# Designing a minibinder for [ribosomal protein bS18]-alanine N-acetyltransferase from Methylophilaceae

Target sequence: MRMEDLDTIMAIEQHIYPYPWTRGNFKDALNSGYSAWLLMHNEAIIGYSLMMLVLDEAHLLNLSIAKAYQKQGLGRYLLEYMVEIAKNNQMANMFLEVRPSNLSAIALYENMGFNEMAIRRGYYPAANGREDAVLMGLAL

Starting binder: SLKEYFDELKKEIAAKFDELVAEGHEKGLTAEEVIEKFKEYLKEMRKYNLENVENTDATEEQLNYFFDEMEKLHVVLFKIPFRNQ

A model of the two together, with the target as the first chain:
Amino acid sequence: MRMEDLDTIMAIEQHIYPYPWTRGNFKDALNSGYSAWLLMHNEAIIGYSLMMLVLDEAHLLNLSIAKAYQKQGLGRYLLEYMVEIAKNNQMANMFLEVRPSNLSAIALYENMGFNEMAIRRGYYPAANGREDAVLMGLAL
Amino acid sequence: SLKEYFDELKKEIAAKFDELVAEGHEKGLTAEEVIEKFKEYLKEMRKYNLENVENTDATEEQLNYFFDEMEKLHVVLFKIPFRNQ
């Protein structure tokens, strides 16, 4: 992922999320040297993922597939790639936060072997206040 | 053990993170405001642990690295709950 990709990434991000990351969030990630990757189909960006490697922990921060390409196993494909990068960097665990209302993402993470670790009360913005985050972990 | 020492520090830091997220939402603080409170907490926690390093299995270098990494991580994690407020 590079700065020149951000226009396309922002278009996808804003299309698929009610509370998208900002352009500044992606810029900060690239300037901080996060592990940031694209999923390409015929030179088109169709997905992306960012993770942060901290001590022996990989923190999966964003995993996104363009709406037209969803529900085709591409989320799992990209997640498996990110897990392999984390393993190759000698990480002991991967962690993520997910909305409990995001049933498809939870199903993907459970199928990959992630387990619920904790609840972060009111972590996410929501239409009627806040939504909790489920913290999930995968041993690598 | 060294692992147990840092695992306990991680637990304390995680508890403070959750406290500041709740406080920030309750009081309508910005991401920048809660991040600043968290950085001050880590600064005092680092100072205390460095002053007592001889009572631990850690080195000063390991402690400084740990606190730098914890700050880096939690600053990022704070930006998620305070986006689009």
């Amino acid at each position: 992922m590079r700065m020149e990709d951000l226009d396309t990434i922002m278009a996808i991000e804003q299309h698929i999320y009610p509370y998208p990351w900002t352009r500044g969030n992606f810029k900060d990630a690239l300037n901080s040297g996060y592990s940031a990757w694209l999923l390409m189909h015929n030179e088109a960006i169709i997905g992306y993922s960012l993770m942060m490697l901290v001590l022996d922990e990989a923190h999966l921060l964003n995993l996104s597939i363009a709406k037209a390409y969803q529900k085709q196993g591409l989320g799992r494909y990209l997640l498996e790639y990110m897990v392999e990068i984390a393993k190759n960097n000698q990480m002991a665990n991967m962690f993520l936060e997910v909305r409990p209302s995001n049933l498809s993402a939870i199903a993907l993470y459970e199928n990959m072997g992630f387990n619920e670790m904790a609840i972060r009360r009111g972590y996410y913005p929501a239409a009627n206040g806040r939504e909790d985050a489920v913290l999930m972990g995968l041993a690598l | 053990s060294l692992k147990e020492y840092f695992d306990e520090l991680k637990k304390e830091i995680a508890a403070k993170f959750d406290e500041l997220v709740a406080e920030g939402h309750e009081k309508g603080l910005t991401a920048e405001e809660v991040i600043e409170k968290f950085k001050e907490y880590l600064k005092e926690m680092r100072k205390y642990n460095l002053e007592n390093v001889e009572n631990t299995d850690a080195t000063e270098e390991q402690l400084n690295y740990f606190f730098d990494e914890m700050e880096k991580l939690h600053v990022v994690l704070f930006k998620i709950p305070f986006r689009n407020q």

All structures here, and all verdicts on whether a swap helps, harms or preserves binding, come from computation rather than measurement.

## Phe17→Glu, Leu73→Pro, Ile80→Val, Asn84→Gln

If the binder is edited by Phe17→Glu, Leu73→Pro, Ile80→Val and Asn84→Gln, it is predicted to bind far less strongly. No reliable pose emerges. Originally, Phe17 in helix 1 rests on target Arg120 and Tyr123, and Leu73 in helix 3 on target Val54 and His59. Glutamate cannot replace an aromatic face, and proline disrupts helices, so either could be responsible. Positions 80 and 84 had little contact to lose.

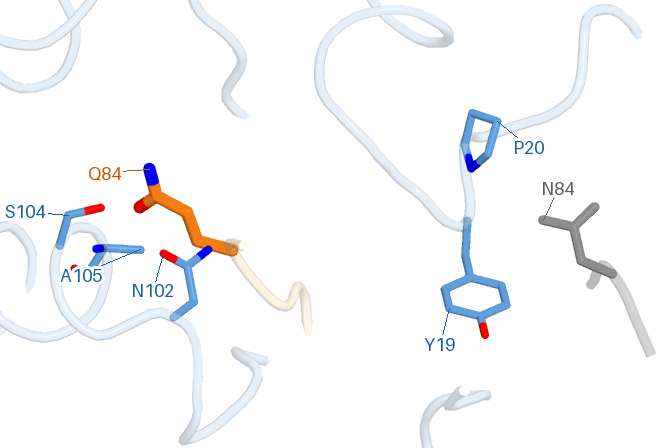
Asn84→Gln overlaid on the earlier pose near target Tyr19, Pro20 and Asn102, with the old side chain gray, the new one orange and target residues blue. The close-ups each come from a single predicted structure, whose polar contacts are dashed; the text goes by what most predictions agree on, which may be fewer bonds.

## Phe17→Met, Glu69→Phe, Arg83→His, Gln85→Tyr

Together, Phe17→Met, Glu69→Phe, Arg83→His and Gln85→Tyr are a large predicted loss for binding. This candidate also lacks a dependable pose. Besides removing the Phe17 ring, it replaces Glu69, which lay against target Leu55 from helix 3. The other swaps fall in the binder's tail, which scarcely met the target.

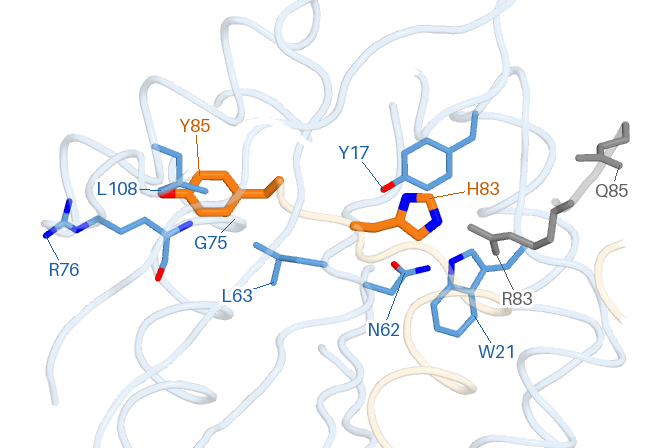
Arg83→His and Gln85→Tyr overlaid on the earlier pose, with target Tyr17, Trp21 and Asn62.

## Glu69→Val, Leu73→Val

Should Glu69→Val and Leu73→Val be adopted, the target is expected to be held far more weakly. No convincing placement is found. Valine is hydrophobic but short and a poorer helix former, so it may fail to support the packing on target Val54, Leu55 and His59.

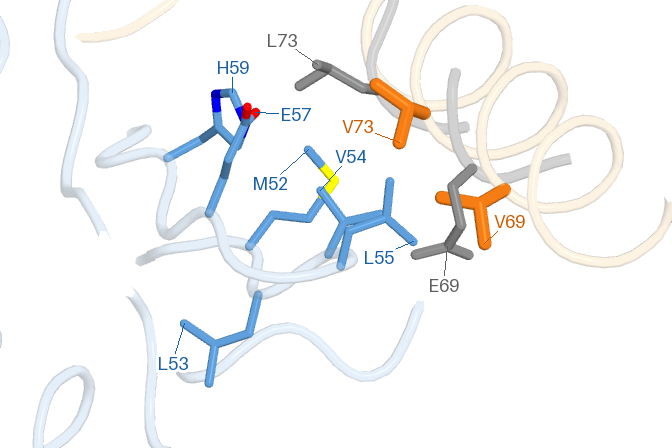
Glu69→Val and Leu73→Val with target Val54, Leu55 and His59.

## Glu69→Lys, Leu73→His

Combining Glu69→Lys with Leu73→His makes predicted binding much weaker. The pose is again uncertain. One swap reverses a charge beside target Leu55, and the other offers target Val54 a polar ring in place of a hydrocarbon.

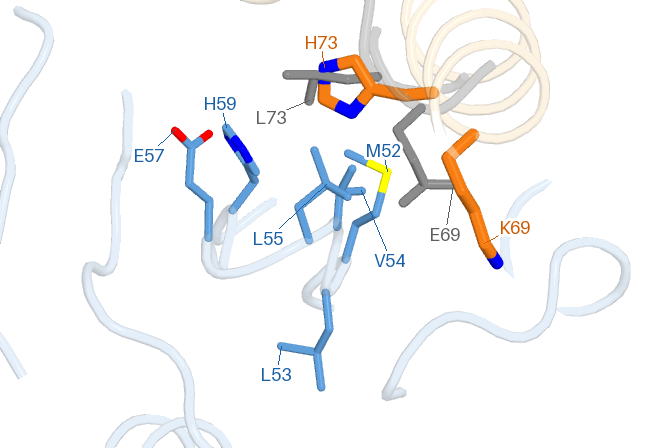
Glu69→Lys and Leu73→His with target Val54, Leu55 and Glu57.

## Phe17→Tyr, Lys72→Glu

Following Phe17→Tyr and Lys72→Glu, modelled binding is reduced. Tyr17 keeps target Arg120 but loses target Tyr123, while Glu72 gives up the lysine's packing on target Met52. New contacts from binder Lys10 and Gln85 apparently do not compensate.

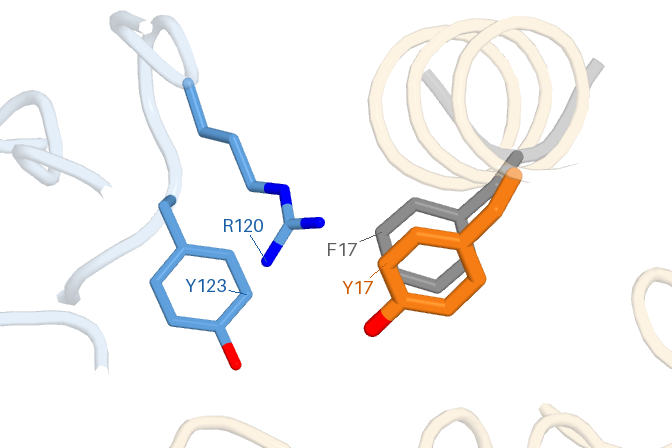
Phe17→Tyr with target Arg120 and Tyr123.

## His74→Tyr, Pro81→His

If the binder receives His74→Tyr and Pro81→His, it is predicted to bind far more strongly. Pro81, in helix 3, only packed on target Tyr123. His81 also hydrogen-bonds to it and reaches target Tyr124, as suits a ring that is both aromatic and polar. Tyr74, previously a histidine without steady contact, just brushes target Arg120. The pose shifts, bringing binder Arg83 against target Pro20 and Thr22, with a hydrogen bond to the Pro20 backbone. Neither swap is isolated, and both carry forward in the best design so far.

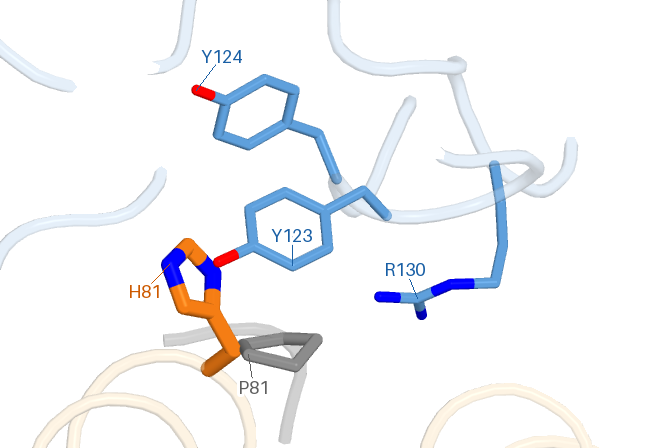
Pro81→His with target Tyr123, Tyr124 and Arg130.

## Ile13→Val, Ala22→Leu, His25→Phe, Tyr65→His

The set Ile13→Val, Ala22→Leu, His25→Phe and Tyr65→His is a predicted gain for binding. In helix 1, Leu22 reaches target Arg121, which alanine did not, and Phe25 keeps the packing on target Arg130 while surrendering a hydrogen bond. Arginine's hydrocarbon stem and flat tip can suit such nonpolar partners. Val13 stays out of contact, and binder His65 and Met70 largely let go of target Leu55. All four swaps join the best design so far.

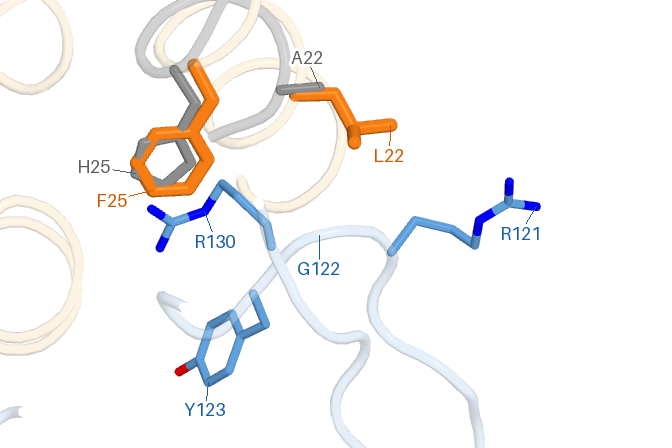
His25→Phe and Ala22→Leu with target Arg121 and Arg130.

## Glu69→Asp, Leu73→Thr

Should Glu69→Asp and Leu73→Thr be adopted, the predicted hold on the target will be far weaker. Asp69 keeps the charge but no longer reaches target Leu55. Thr73 leaves target Val54 and His59 for Met52, and its backbone bonds to target Tyr34. Binder Phe17 and Leu22 also lose their packing, suggesting that shortening side chains on helix 3 unseats helix 1.

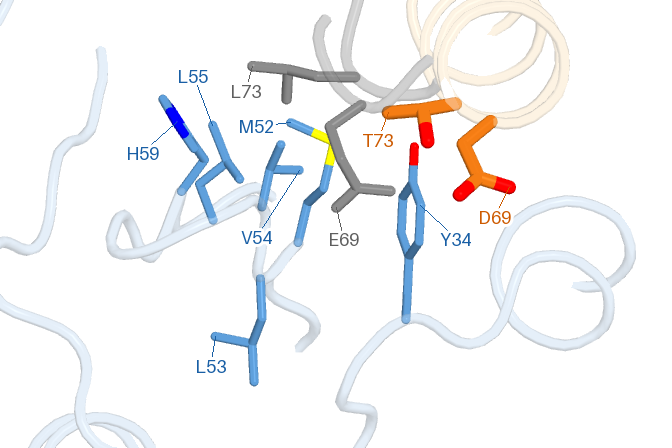
Glu69→Asp and Leu73→Thr with target Tyr34, Met52, Val54 and Leu55.

## Lys10→Asn, Phe25→Ser, Leu73→His, Arg83→Gln

Introducing Lys10→Asn, Phe25→Ser, Leu73→His and Arg83→Gln makes computed binding much weaker. In helix 1, neutral Asn10 trades salt bridges with target Asp56 and Glu57 for a hydrogen bond to Glu57, and little Ser25 only grazes target Arg130. Gln83 abandons the target loop from Tyr19 to Thr22. His73 retains leucine's partners, so the damage may lie partly in those other losses.

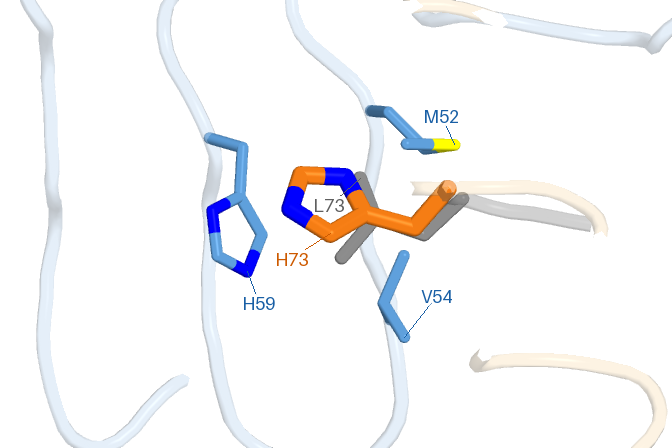
Leu73→His with target Met52, Val54 and His59.

## Glu69→Gln, Arg83→Lys

Following Glu69→Gln and Arg83→Lys, predicted binding is reduced. Gln69 still lies on target Leu55. Lys83 bonds to the backbone of target Pro20 but loses arginine's bond to target Tyr19 and its packing along that loop, perhaps for want of the broad guanidinium group. Binder Lys79 also parts from target Asn25 and Asp28.

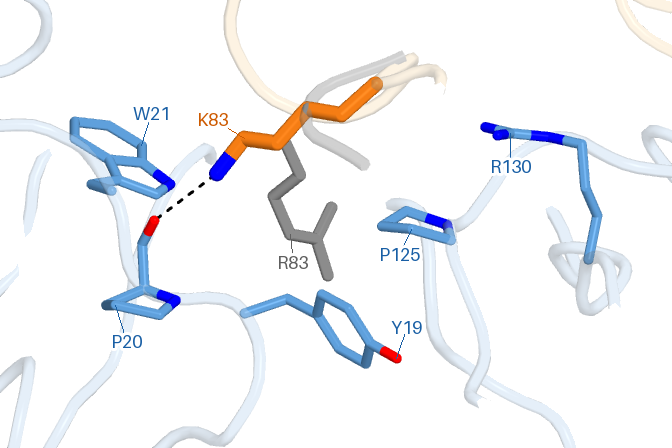
Arg83→Lys, with the old binder overlaid on the new pose, near target Tyr19, Pro20 and Arg130.

## Phe66→Tyr, Glu69→Phe, Lys79→Met, Asn84→Lys

If edited by Phe66→Tyr, Glu69→Phe, Lys79→Met and Asn84→Lys, the binder is expected to bind far less strongly. No trustworthy pose remains. The first two swaps add bulk where helix 3 meets target Leu55, and Met79 cannot form lysine's salt bridge with target Asp28. Asn84 was only marginally in contact.

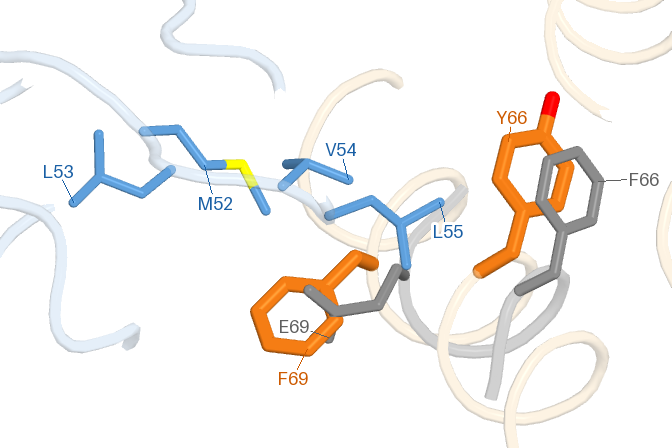
Phe66→Tyr and Glu69→Phe with target Val54 and Leu55.

## Ile80→His, Arg83→Gln

The pair Ile80→His and Arg83→Gln is a modelled loss for binding. His80 preserves isoleucine's packing on target Trp21 and adds target Asn25. Gln83, however, leaves the target's Pro20 loop, and binder Lys79 loses its polar links. These losses seem to outweigh new contacts from binder Ala-free helix 3 positions Val76 and His81.

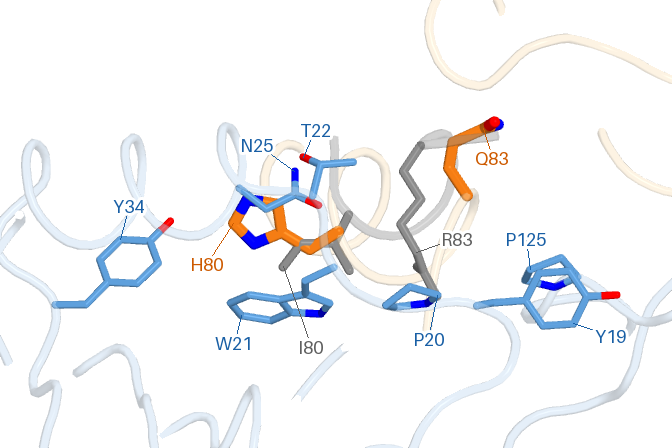
Ile80→His and Arg83→Gln with target Pro20, Trp21 and Asn25.

## Phe17→Tyr, Asp18→Ile, Leu73→Ala, Ile80→His

Should Phe17→Tyr, Asp18→Ile, Leu73→Ala and Ile80→His be adopted, the target is predicted to be held far more weakly. The binder docks differently: Tyr17 meets target Glu57, Ile18 target Phe95, Ala73 target Leu55, and His80 target Met52, His59 and Leu61. Removing Asp18's salt bridge to target Arg120 along with the bulk of Leu73 may leave too little to fix the earlier pose.

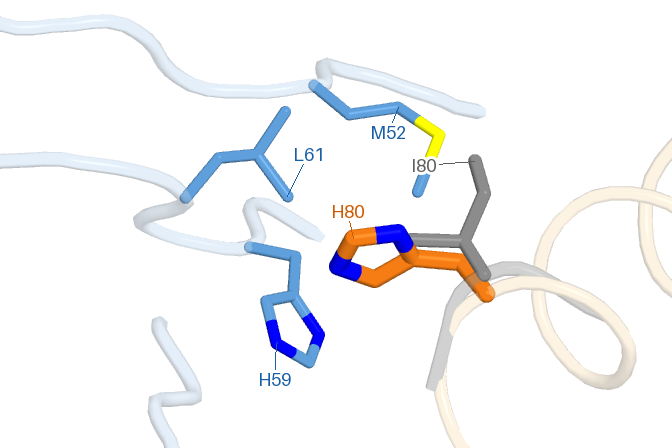
Ile80→His, with the old binder overlaid on the new pose, near target Met52, His59 and Leu61.

## Val21→Met, Val76→Ala

Combining Val21→Met with Val76→Ala makes predicted binding stronger. Met21 extends from helix 1 onto target Tyr123, which valine did not reach, and its flexible thioether suits an aromatic face. In helix 3, Ala76 only skims target Met52, where valine packed. Binder His81 exchanges its hydrogen bond to target Tyr123 for a backbone bond to target Arg130, and binder Arg83 sheds some contacts. The methionine is a plausible but unproven source of the gain. Both swaps enter the best design so far.

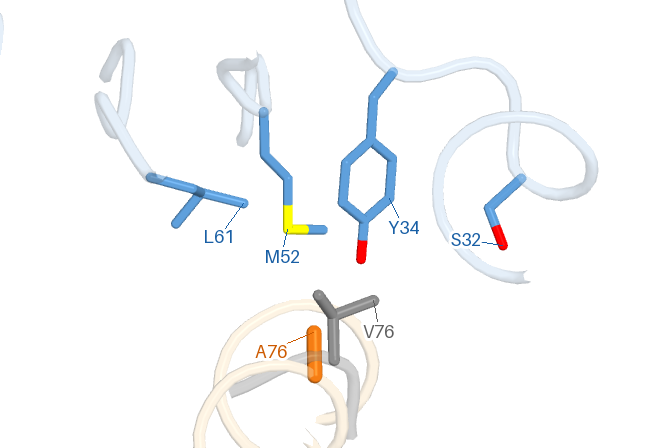
Val76→Ala with target Tyr34, Met52 and Leu61.

## Lys72→Arg, Leu73→Ala

Following Lys72→Arg and Leu73→Ala, computed binding is greatly reduced. Arg72 gains a hydrogen bond to the backbone of target Leu53, but Ala73 touches target Met52 and Val54 without reaching His59, and binder Phe17 slips off target Arg120. Added hydrogen bonds, including ones from binder Tyr74 and His81, appear a poor substitute for that packing.

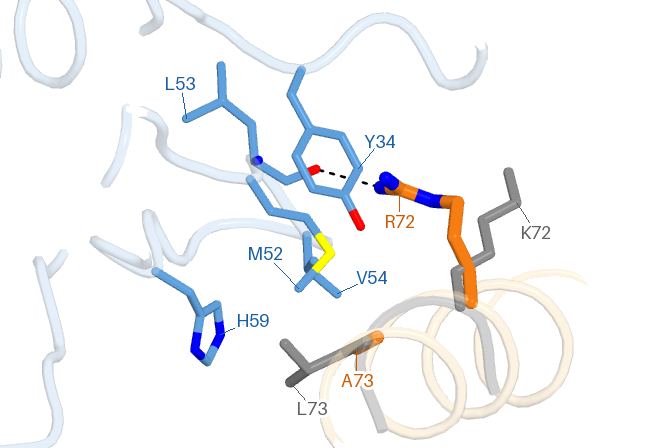
Lys72→Arg and Leu73→Ala with target Leu53, Val54 and His59.

## Lys10→Glu, Glu69→Arg

If the binder takes on Lys10→Glu and Glu69→Arg, it is predicted to bind less strongly. Glu10 replaces salt bridges with a negative charge close to target Glu57, a likely repulsion. Arg69 stays on target Leu55 and bonds to the backbone of target Leu53, but binder Leu73 loses target Val54.

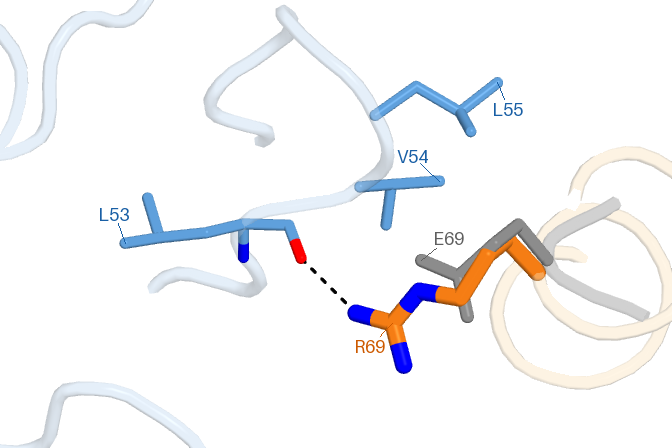
Glu69→Arg with target Leu53, Val54 and Leu55.

## Lys10→Ala, Phe17→Met

Together, Lys10→Ala and Phe17→Met are an expected loss for binding. Ala10 offers nothing to target Asp56 and Glu57. Met17 keeps target Tyr123 but not Arg120, suggesting that phenylalanine spans them better.

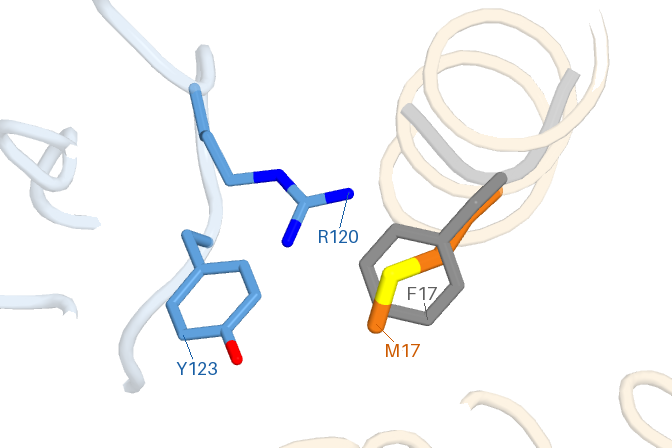
Phe17→Met with target Arg120 and Tyr123.

## Phe25→Tyr, Phe82→Trp

Should Phe25→Tyr and Phe82→Trp be adopted, the modelled hold on the target will be weaker. Tyr25 packs on target Gly129 and Arg130 as phenylalanine did, Trp82 in the tail loses only a glancing touch on Arg130, and binder His81 regains its bond to target Tyr123. These contacts do not explain the decline.

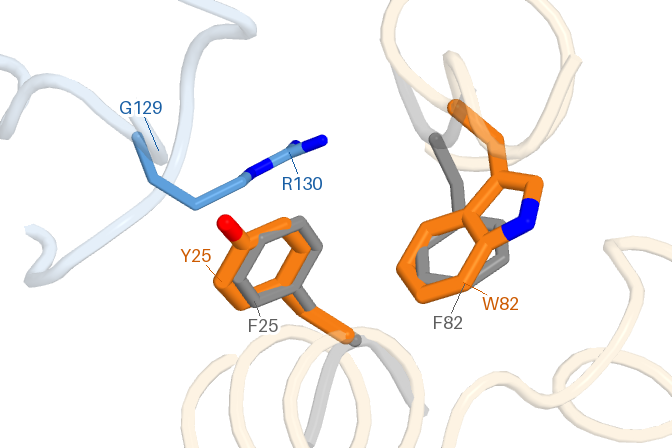
Phe25→Tyr and Phe82→Trp with target Gly129 and Arg130.

## Leu73→Val, Arg83→Met

Pairing Leu73→Val with Arg83→Met makes predicted binding much weaker. Val73 keeps target Val54 and His59 and adds Met52, though perhaps with a poorer fit. Met83 settles on target Tyr19 and Pro125, with a backbone bond to target Arg130, but its side chain cannot donate arginine's hydrogen bond to target Pro20.

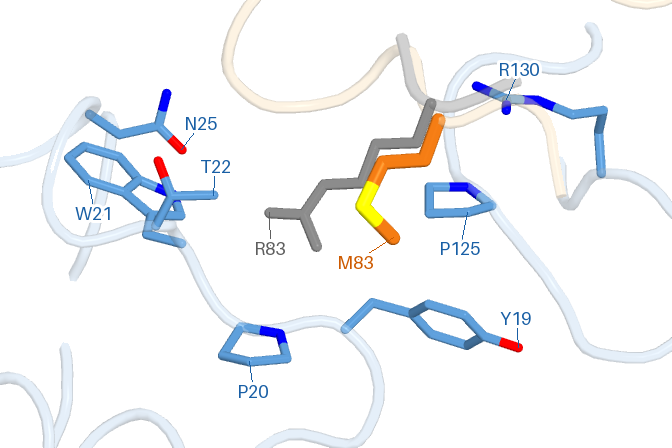
Arg83→Met with target Tyr19, Pro20 and Pro125.

## What this target asks of a binder

The best design overall carries Ile13→Val, Val21→Met, Ala22→Leu, His25→Phe, Tyr65→His, His74→Tyr, Val76→Ala and Pro81→His. It is predicted to bind far better than the starting binder, with a confidently modelled interface.

Final binder: SLKEYFDELKKEVAAKFDELMLEGFEKGLTAEEVIEKFKEYLKEMRKYNLENVENTDATEEQLNHFFDEMEKLYVALFKIHFRNQ

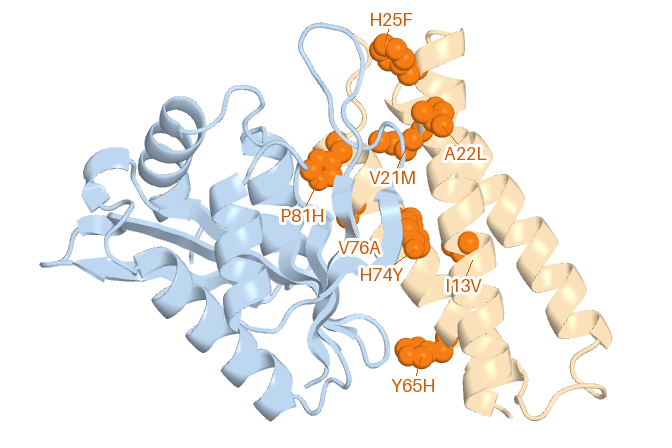
The final complex, with the target pale blue, the binder pale orange and side chains that differ from the start as orange spheres.

Because the swaps came in groups, preferences at single positions are inferences. On binder helix 1, the predictions favor a positive Lys10 beside target Asp56 and Glu57, and a negative Asp18 beside target Arg120. They also favor nonpolar side chains along the target's Arg120 to Arg130 stretch: Phe17 across Arg120 and Tyr123, Met21 on Tyr123, Leu22 on Arg121, and Phe25 on Gly129 and Arg130.

On helix 3, they favor Phe66 and the long side chain of Glu69 against target Leu55, and Leu73 against target Val54 and His59. Further along, Lys79 bonds through its backbone to target Asn25, Ile80 covers target Trp21, and the His81 ring meets target Tyr123 and Tyr124. In the tail, arginine is preferred at 83, donating a hydrogen bond to the backbone of target Pro20.

The predictions argue most strongly against shrinking Leu73 or making it polar, since every candidate that replaces it fares far worse. Candidates that replace Lys10, Phe17, Glu69 or Arg83 also all fall behind, even with similar side chains, and extra contacts elsewhere do not rescue them.